Researcher: The target is a Rieske domain-containing protein from Chloroflexota.

Target sequence: MVDSPKSSSSNYKEVKLGSTNIFTSLPCLISIDQENYFLVQNQSGRYSLLSDVCPHMWGTIIIRDDCFLCPDHGWRFDLSKGICINGPRSQMYNIDVINRNGILFAQFQYQ

Starting Fv, numbered sequentially along each chain: VH: EVKLLESGPGLVQPSQTLSLTCTVSGFLHSFLAPSWVRQPPGKGLEWIAAIGWEDDKFYNSALKSRLSINRDTSKSQVFLKMNSLQTEDTAIYFCTRFGSRNKANYWGPGTMVTVSS VL: DIQMTQSPPSLSASLGDKVTITCQASQDISGKLAWYQQKPGKAPRQLIRYASQLALGTPSRFSGSGSGRDFSFSISNVASEDIASYYCLQHPGGFTFGAGTKLEIK

Co-folded model of the target and the binder:
């Protein structure tokens, strides 16, 4: 069982987020290394972190009107995968989250 | 602990092309937009260029015809090229990253570039 | 292109004073403005983002306000460690710094 196709890039930082029991209201804001992320869960129950840094020119994304909103240029992203819903084809930066027996871990790729 | 470090030629001649490299050591989130800012001696800050993780590129409009920003994520490096150098391009060149609202920006110490014959 | 007009170019203050620096954008930027401090020989440090939000570690004596085109930055109770140059930056998409304000303590 290969966790990921990590040929020569086994450089990642794993961060324990905590038990799924404490994340009862999603999306929720999590700070890791002084960077902010939204913890989200899709329809299949898979968790991920979405950076609050907008892919377009570094704006700070907030939650508004049942979506993520970057106020800088009005781009909106869906709450489950961070896919842009009202602009160019774009997506919020996604960090994989794995669930080990009810404990969530974020998988940050180096670099 | 994250560190940014600029490297460049120091002294260059007019009309030549400047090549700058910014290297990151430690863990730095790849969604932070690499950026270049310069400061002529005794003068203010001037933003030059930035590149996003989707490889979209943004340039200071007054300089953009002479600029190219690129990166190599496998080496944790960001590059700036500026062609047709002039003496007024003499400045300290800073590598930086703009981040989320809850943190200070990351900046390198800067590298001095002197354009002189 | 957006131009940022920052004033004054320099200030001299006594310890404990309140000082105010202004920036005016050439067009409406909807509060997308940050303030930076640069101490001599050092790289700049962000103090304020989105016109009024303190960056992490910014002392509460620093404040910012404004919207549209007109923005202000203030230091209440100026201290000796506040000797620096201060810059506004149109943010995000930050392509234009103001010309800077040098603060000295007499």

All structures and binding effects here are computed, not measured.

Would VH Leu28Tyr + Asn102Glu be predicted to mature affinity?

Modeller: No, predicted affinity stays flat. In CDR-H1, Tyr28 gains packing on target Lys13 and Phe108 and a hydrogen bond to Lys13, while Glu102 in CDR-H3 bonds to target Asn36. Losing the salt bridge from VH Lys103 to target Glu35 may offset this. The starting design remains the reference.

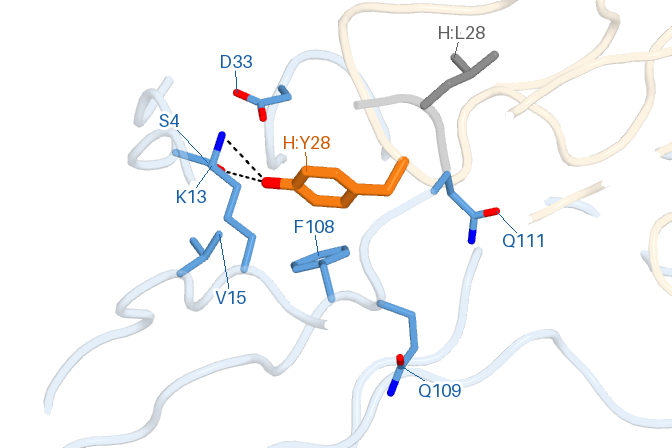
VH Leu28Tyr near target Lys13 and Phe108, with the old side chain gray, the new one orange and target residues blue. Throughout, dashed lines are the polar contacts of just the one model drawn; only those that persist from model to model count as bonds in the text.

Researcher: Is modelled binding enhanced by VH Leu32Phe + Ser35Met + Phe58Gln?

Modeller: No, diminished, and the pose is uncertain. Leu32 and Ser35 have no stable contacts to lose, but Phe58 in CDR-H2 lies against target His56 and Met57, which polar glutamine may cover poorly.

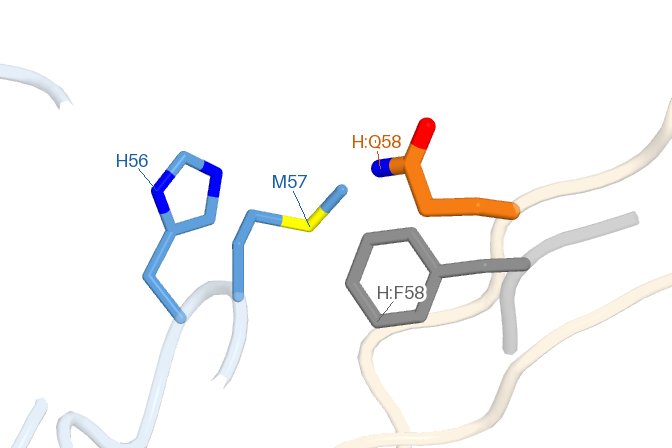
VH Phe58Gln beside target His56 and Met57.

Researcher: Is the VH Trp53Phe + VL Tyr50Thr mutant expected to hold on as well as the reference?

Modeller: No, it is predicted to hold less well, with no reliable pose. VH Trp53 covers target Val53, Cys54, Pro55 and Tyr93, and VL Tyr50 hydrogen-bonds to the target Thr60 backbone. Both replacements are smaller and may fall short.

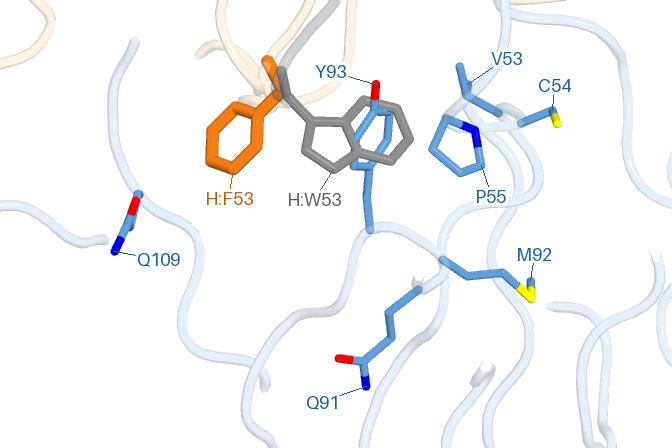
VH Trp53Phe among target Val53, Cys54, Pro55 and Tyr93.

Researcher: Would VH Phe98Arg + VL Gly93Arg count as affinity-maturing in the model?

Modeller: No, computed affinity is level. Unlike the phenylalanine, VH Arg98 engages the target, bonding to Thr60 and the Trp58 backbone. VL Arg93 finds no lasting partner, and VH Lys103 again loses target Glu35, so the changes may cancel.

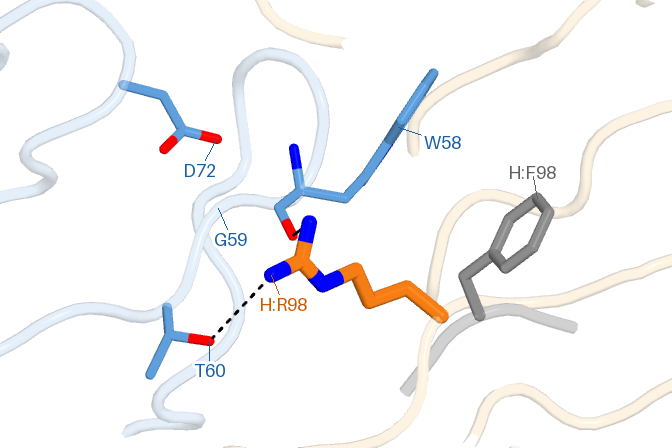
VH Phe98Arg near target Trp58 and Thr60.

Researcher: Does VH His29Arg + Trp53Glu + Glu54Ile enhance predicted binding?

Modeller: No, it is greatly diminished, and the Fv cannot be placed reliably. In the reference, His29 rests on target Glu35, and Glu54 hydrogen-bonds to target Ser90 and the Gln91 backbone. Isoleucine's side chain cannot form such bonds, and glutamate seems ill-suited to the largely nonpolar patch under Trp53.

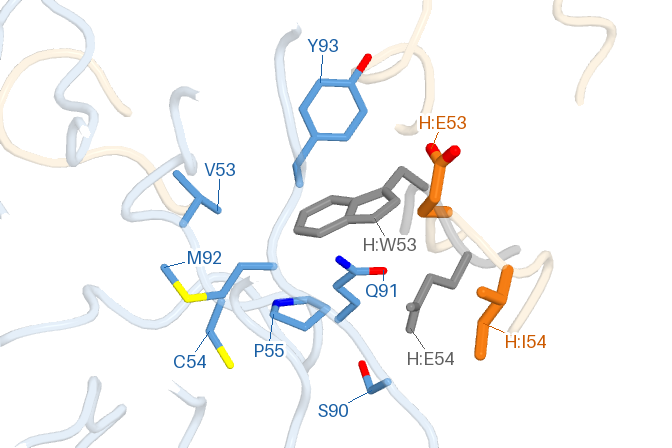
VH Trp53Glu + Glu54Ile laid onto the reference pose, near target Pro55, Ser90, Gln91 and Tyr93.

Researcher: With VH Trp53Phe + Gly99Arg + Ser100Val, is the predicted hold as good as before?

Modeller: No, it is far weaker, without a dependable pose. Besides shrinking Trp53, this adds bulk in CDR-H3, where Gly99 has no stable contact and Ser100 only grazes target Asp52 and Val53. Crowding or lost loop flexibility could contribute.

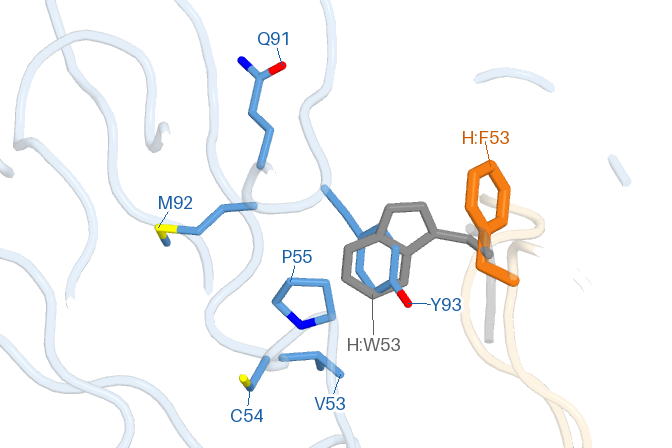
VH Trp53Phe near target Val53, Pro55 and Tyr93.

Researcher: Would VH Asn102Ser + VL Pro92Tyr be expected to mature affinity?

Modeller: No, modelled affinity stays flat. VH Ser102 hydrogen-bonds to target Glu35, but VH Lys103 loses its salt bridge there. In CDR-L3, Tyr92 gives up the proline's packing on target Gly59 and Asp72 and merely brushes target His73.

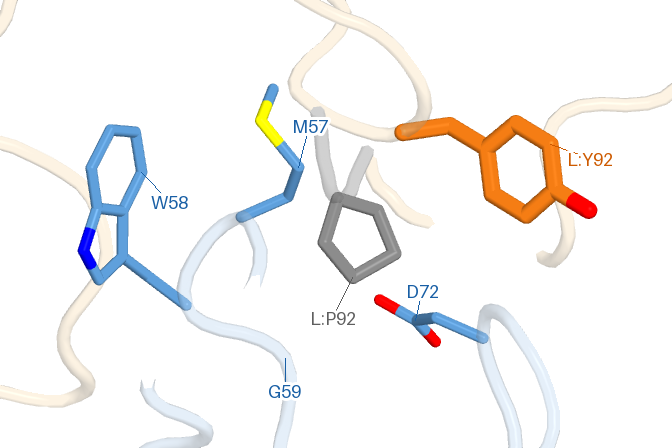
VL Pro92Tyr near target Gly59 and Asp72.

Researcher: Is computed binding enhanced by VH Leu32Ile + Phe58Pro + VL Gly93Asn?

Modeller: No, diminished, and no clear pose emerges. VH Leu32 and VL Gly93 contribute little contact in the reference. Proline at VH 58 removes the ring lying on target His56 and Met57 and may distort the backbone, though its effect is not isolated.

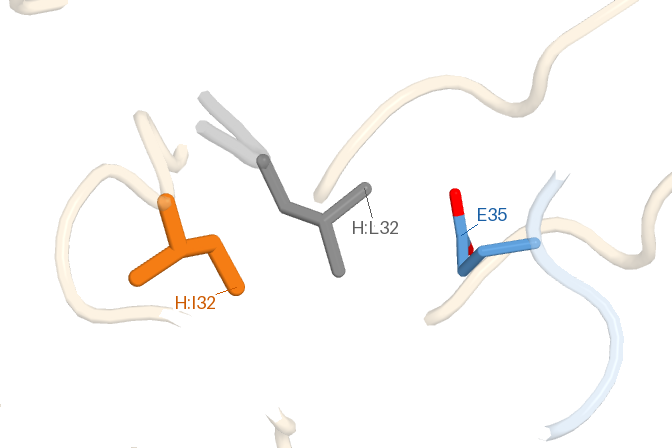
VH Leu32Ile near target Glu35.

Researcher: Does the VH Leu28Ala + Ser100Arg + VL Lys32Gln mutant hold on as well in the model?

Modeller: No, the predicted hold is much poorer and the pose unresolved. VL Lys32 in CDR-L1 lies against target Asp72 and bonds to its backbone, so glutamine removes a positive charge beside an acid. Arginine may also be too large for VH 100.

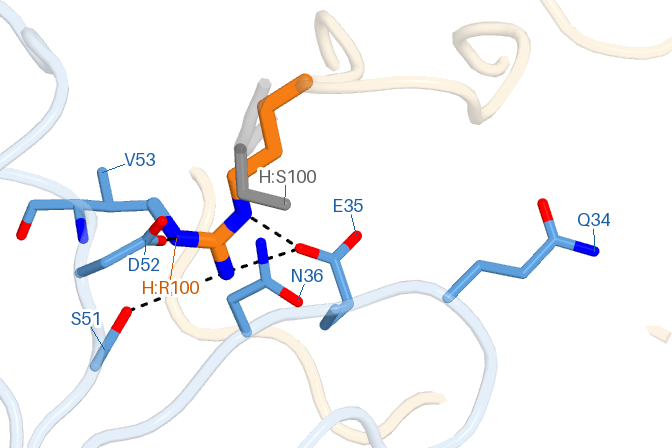
VH Ser100Arg near target Glu35, Asp52 and Val53.

Researcher: Would VH Trp53Phe + Asn102Gly + VL Pro92Tyr mature predicted affinity?

Modeller: No, it erodes it, leaving the pose in doubt. VL Pro92Tyr was tolerated alongside a different VH 102 mutation, and Asn102 scarcely meets the target. Suspicion falls on losing the broad ring of Trp53, although that never changes alone.

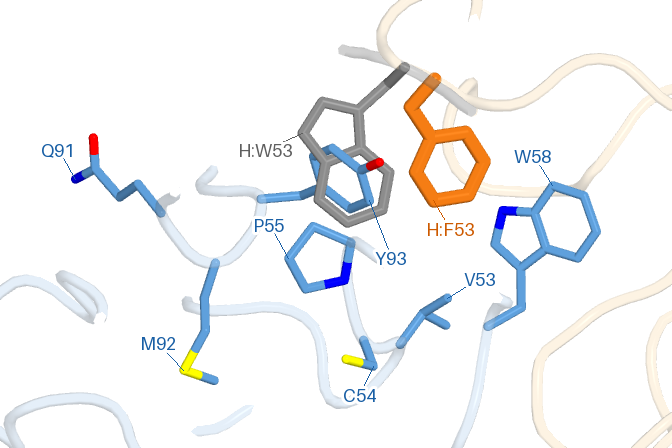
VH Trp53Phe beside target Cys54, Pro55 and Tyr93.

Researcher: Is predicted binding enhanced by VH Phe27Ala + VL Tyr50Arg?

Modeller: No, diminished. VH Ala27 loses the phenylalanine's packing on target Lys13, Phe108 and Tyr110. VL Arg50 trades the bond to target Thr60 for a salt bridge with target Asp72, while the one from VH Lys103 to target Glu35 disappears. The new ion pair apparently cannot cover these losses.

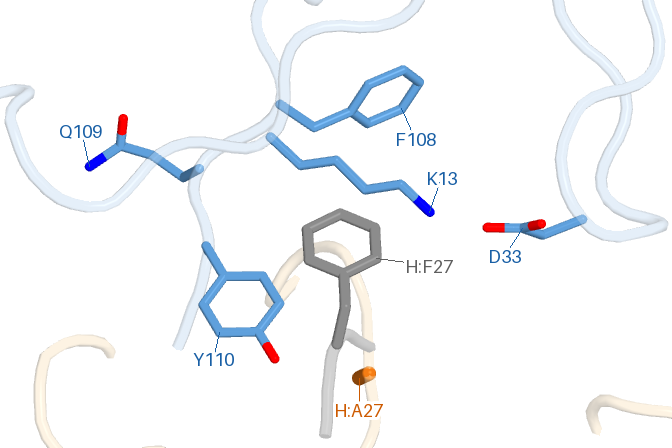
VH Phe27Ala near target Lys13, Phe108 and Tyr110.

Researcher: Is the VH Phe31His + Lys103Arg mutant expected to hold on as well as before?

Modeller: Yes, and even better in the prediction, so it becomes the reference. His31 keeps the packing on target Tyr37 and Tyr93 and adds a hydrogen bond to target Ser51. Arg103 pairs with both target Glu35 and Asp52, where lysine reached only Glu35, plausibly thanks to its broader charged group. VH Phe27 exchanges its packing for a backbone bond to target Gln111. The two mutations share the credit.

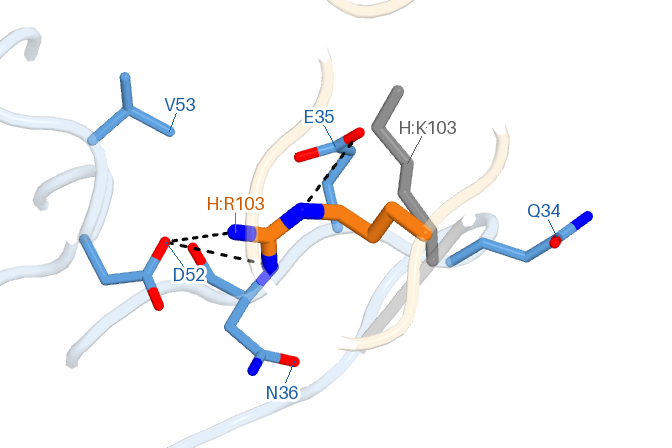
VH Lys103Arg near target Glu35 and Asp52.

Researcher: Would VH Leu32Arg + VL Pro92Arg be affinity-maturing by prediction?

Modeller: No, computed affinity erodes sharply, and there is no trustworthy pose. In this reference VH Leu32 rests on target Glu35, and VL Pro92 has no stable contact. Arginine beside an acid looks reasonable, so the contacts do not explain the drop.

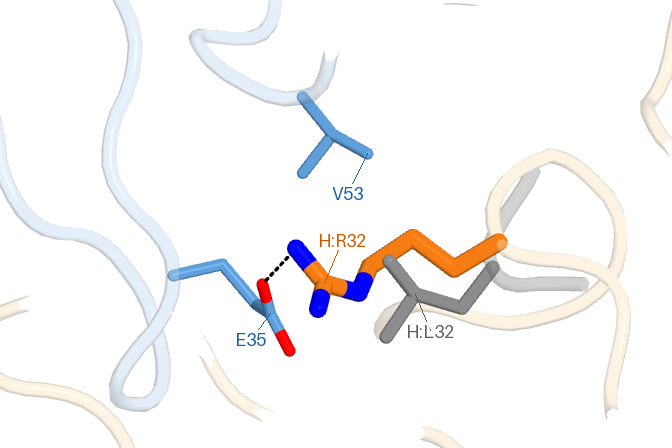
VH Leu32Arg near target Glu35 and Val53.

Researcher: Is modelled binding enhanced by VH Leu32Arg + Phe98Ala + Asn105Lys?

Modeller: Yes, enhanced, and this becomes the reference. The pose shifts, and Arg32 now forms a salt bridge with target Glu35, bonds to target Ser51 and packs on target Val53. Lys105, where asparagine had no stable contact, also pairs with Glu35. Ala98 meets target Trp58, perhaps because removing the ring allows a closer approach. Arg32 therefore seems to depend on its surroundings.

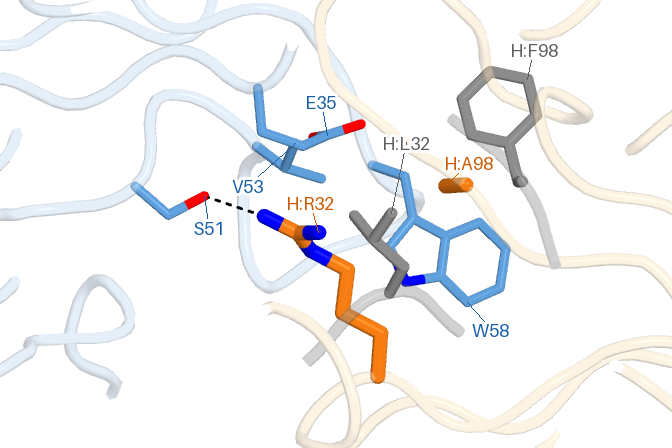
VH Leu32Arg + Phe98Ala with target Glu35, Ser51, Val53 and Trp58.

Researcher: Is the VH Leu28Met + Ala98Ser + VL Phe95Val mutant predicted to hold on equally well?

Modeller: No, its modelled hold is weaker. VH Met28 extends its packing from target Phe108 to Glu35 and Tyr37, and VH Ser98 still touches target Trp58. However, VL Val95 loses the phenylalanine's packing on target Met57 and Trp58, the likeliest cost.

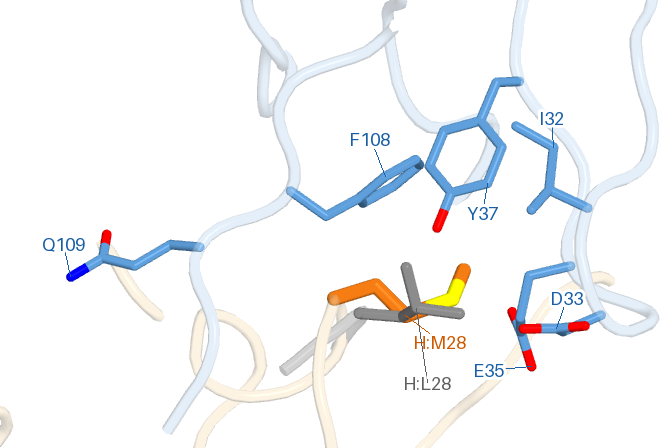
VH Leu28Met near target Glu35, Tyr37 and Phe108.

Researcher: Would VH Phe58Tyr + VL Pro92Arg be expected to mature affinity?

Modeller: Yes, predicted affinity matures, making this the reference. The contacts explain little: VH Tyr58 loses the packing on target Met57, and VL Arg92 just keeps a backbone bond to target His73. VL His91 gains a hydrogen bond to target Asp72 as VL Lys32 loses one. Extra positive charge near that acid might help, but only in context, since Pro92Arg was also in a much poorer mutant.

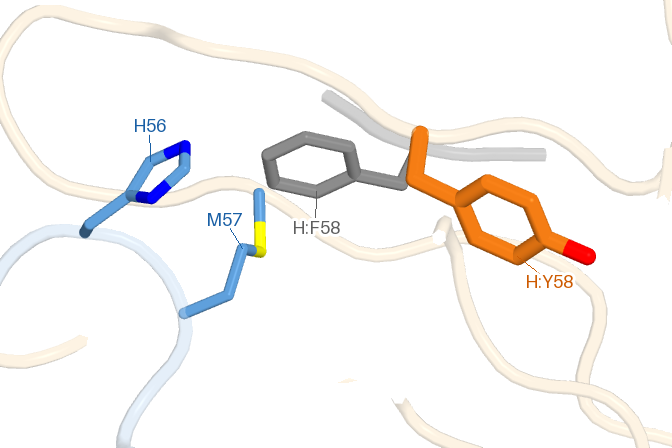
VH Phe58Tyr beside target His56 and Met57.

Researcher: Is computed binding enhanced by VH His29Leu + Arg103Val + VL Phe95Leu?

Modeller: No, greatly diminished. VH Leu29 loses the histidine's bond to target Tyr37 and its packing on Tyr37 and Phe108. VH Arg103 by now pairs with target Asp72 and bonds to the target Met57 backbone, and valine does neither. VL Leu95 keeps target Trp58 but loses Met57. The salt bridge from VH Arg32 to target Glu35 goes too, so the damage seems widespread.

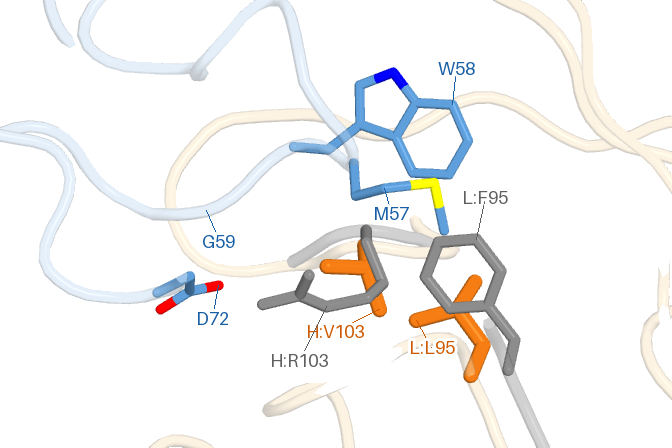
VH Arg103Val + VL Phe95Leu near target Met57, Trp58 and Asp72.

Researcher: Which design is best overall?

Modeller: The one carrying VH Phe31His + Leu32Arg + Phe58Tyr + Phe98Ala + Lys103Arg + Asn105Lys + VL Pro92Arg. It is predicted to bind far better than the start, with a confidently modelled interface.

Final sequence: VH: EVKLLESGPGLVQPSQTLSLTCTVSGFLHSHRAPSWVRQPPGKGLEWIAAIGWEDDKYYNSALKSRLSINRDTSKSQVFLKMNSLQTEDTAIYFCTRAGSRNRAKYWGPGTMVTVSS VL: DIQMTQSPPSLSASLGDKVTITCQASQDISGKLAWYQQKPGKAPRQLIRYASQLALGTPSRFSGSGSGRDFSFSISNVASEDIASYYCLQHRGGFTFGAGTKLEIK

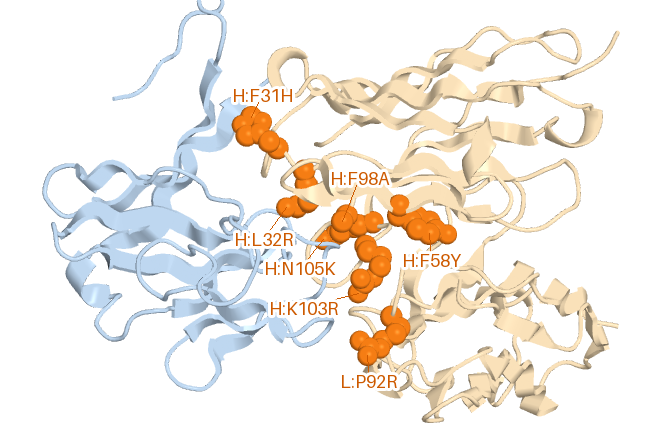
The final complex, with the target pale blue, the binder pale orange and side chains that differ from the start as orange spheres.

Researcher: What does this target want from a binder?

Modeller: The predictions favor positive side chains placed against its acids: VH Arg32 and Lys105 at target Glu35, VH Arg101 at target Asp52, and VH Arg103 at target Asp72. Small residues fit between them, with VH Ala98 against target Trp58 and VH Ser100 bonding to Glu35 and Asp52.

They also favor keeping rings: VH Trp53 over target Pro55 and Tyr93, VL Phe95 on target Met57 and Trp58, VH Phe27 on target Lys13, and VH His29 and VL Tyr50 bonding to target Tyr37 and Thr60, respectively.

They disfavor removing or shrinking those rings, enlarging VH Ser100, putting glutamine or proline at VH 58, and adding arginine without regard to pose. Since every mutant combines mutations, these preferences remain inferences.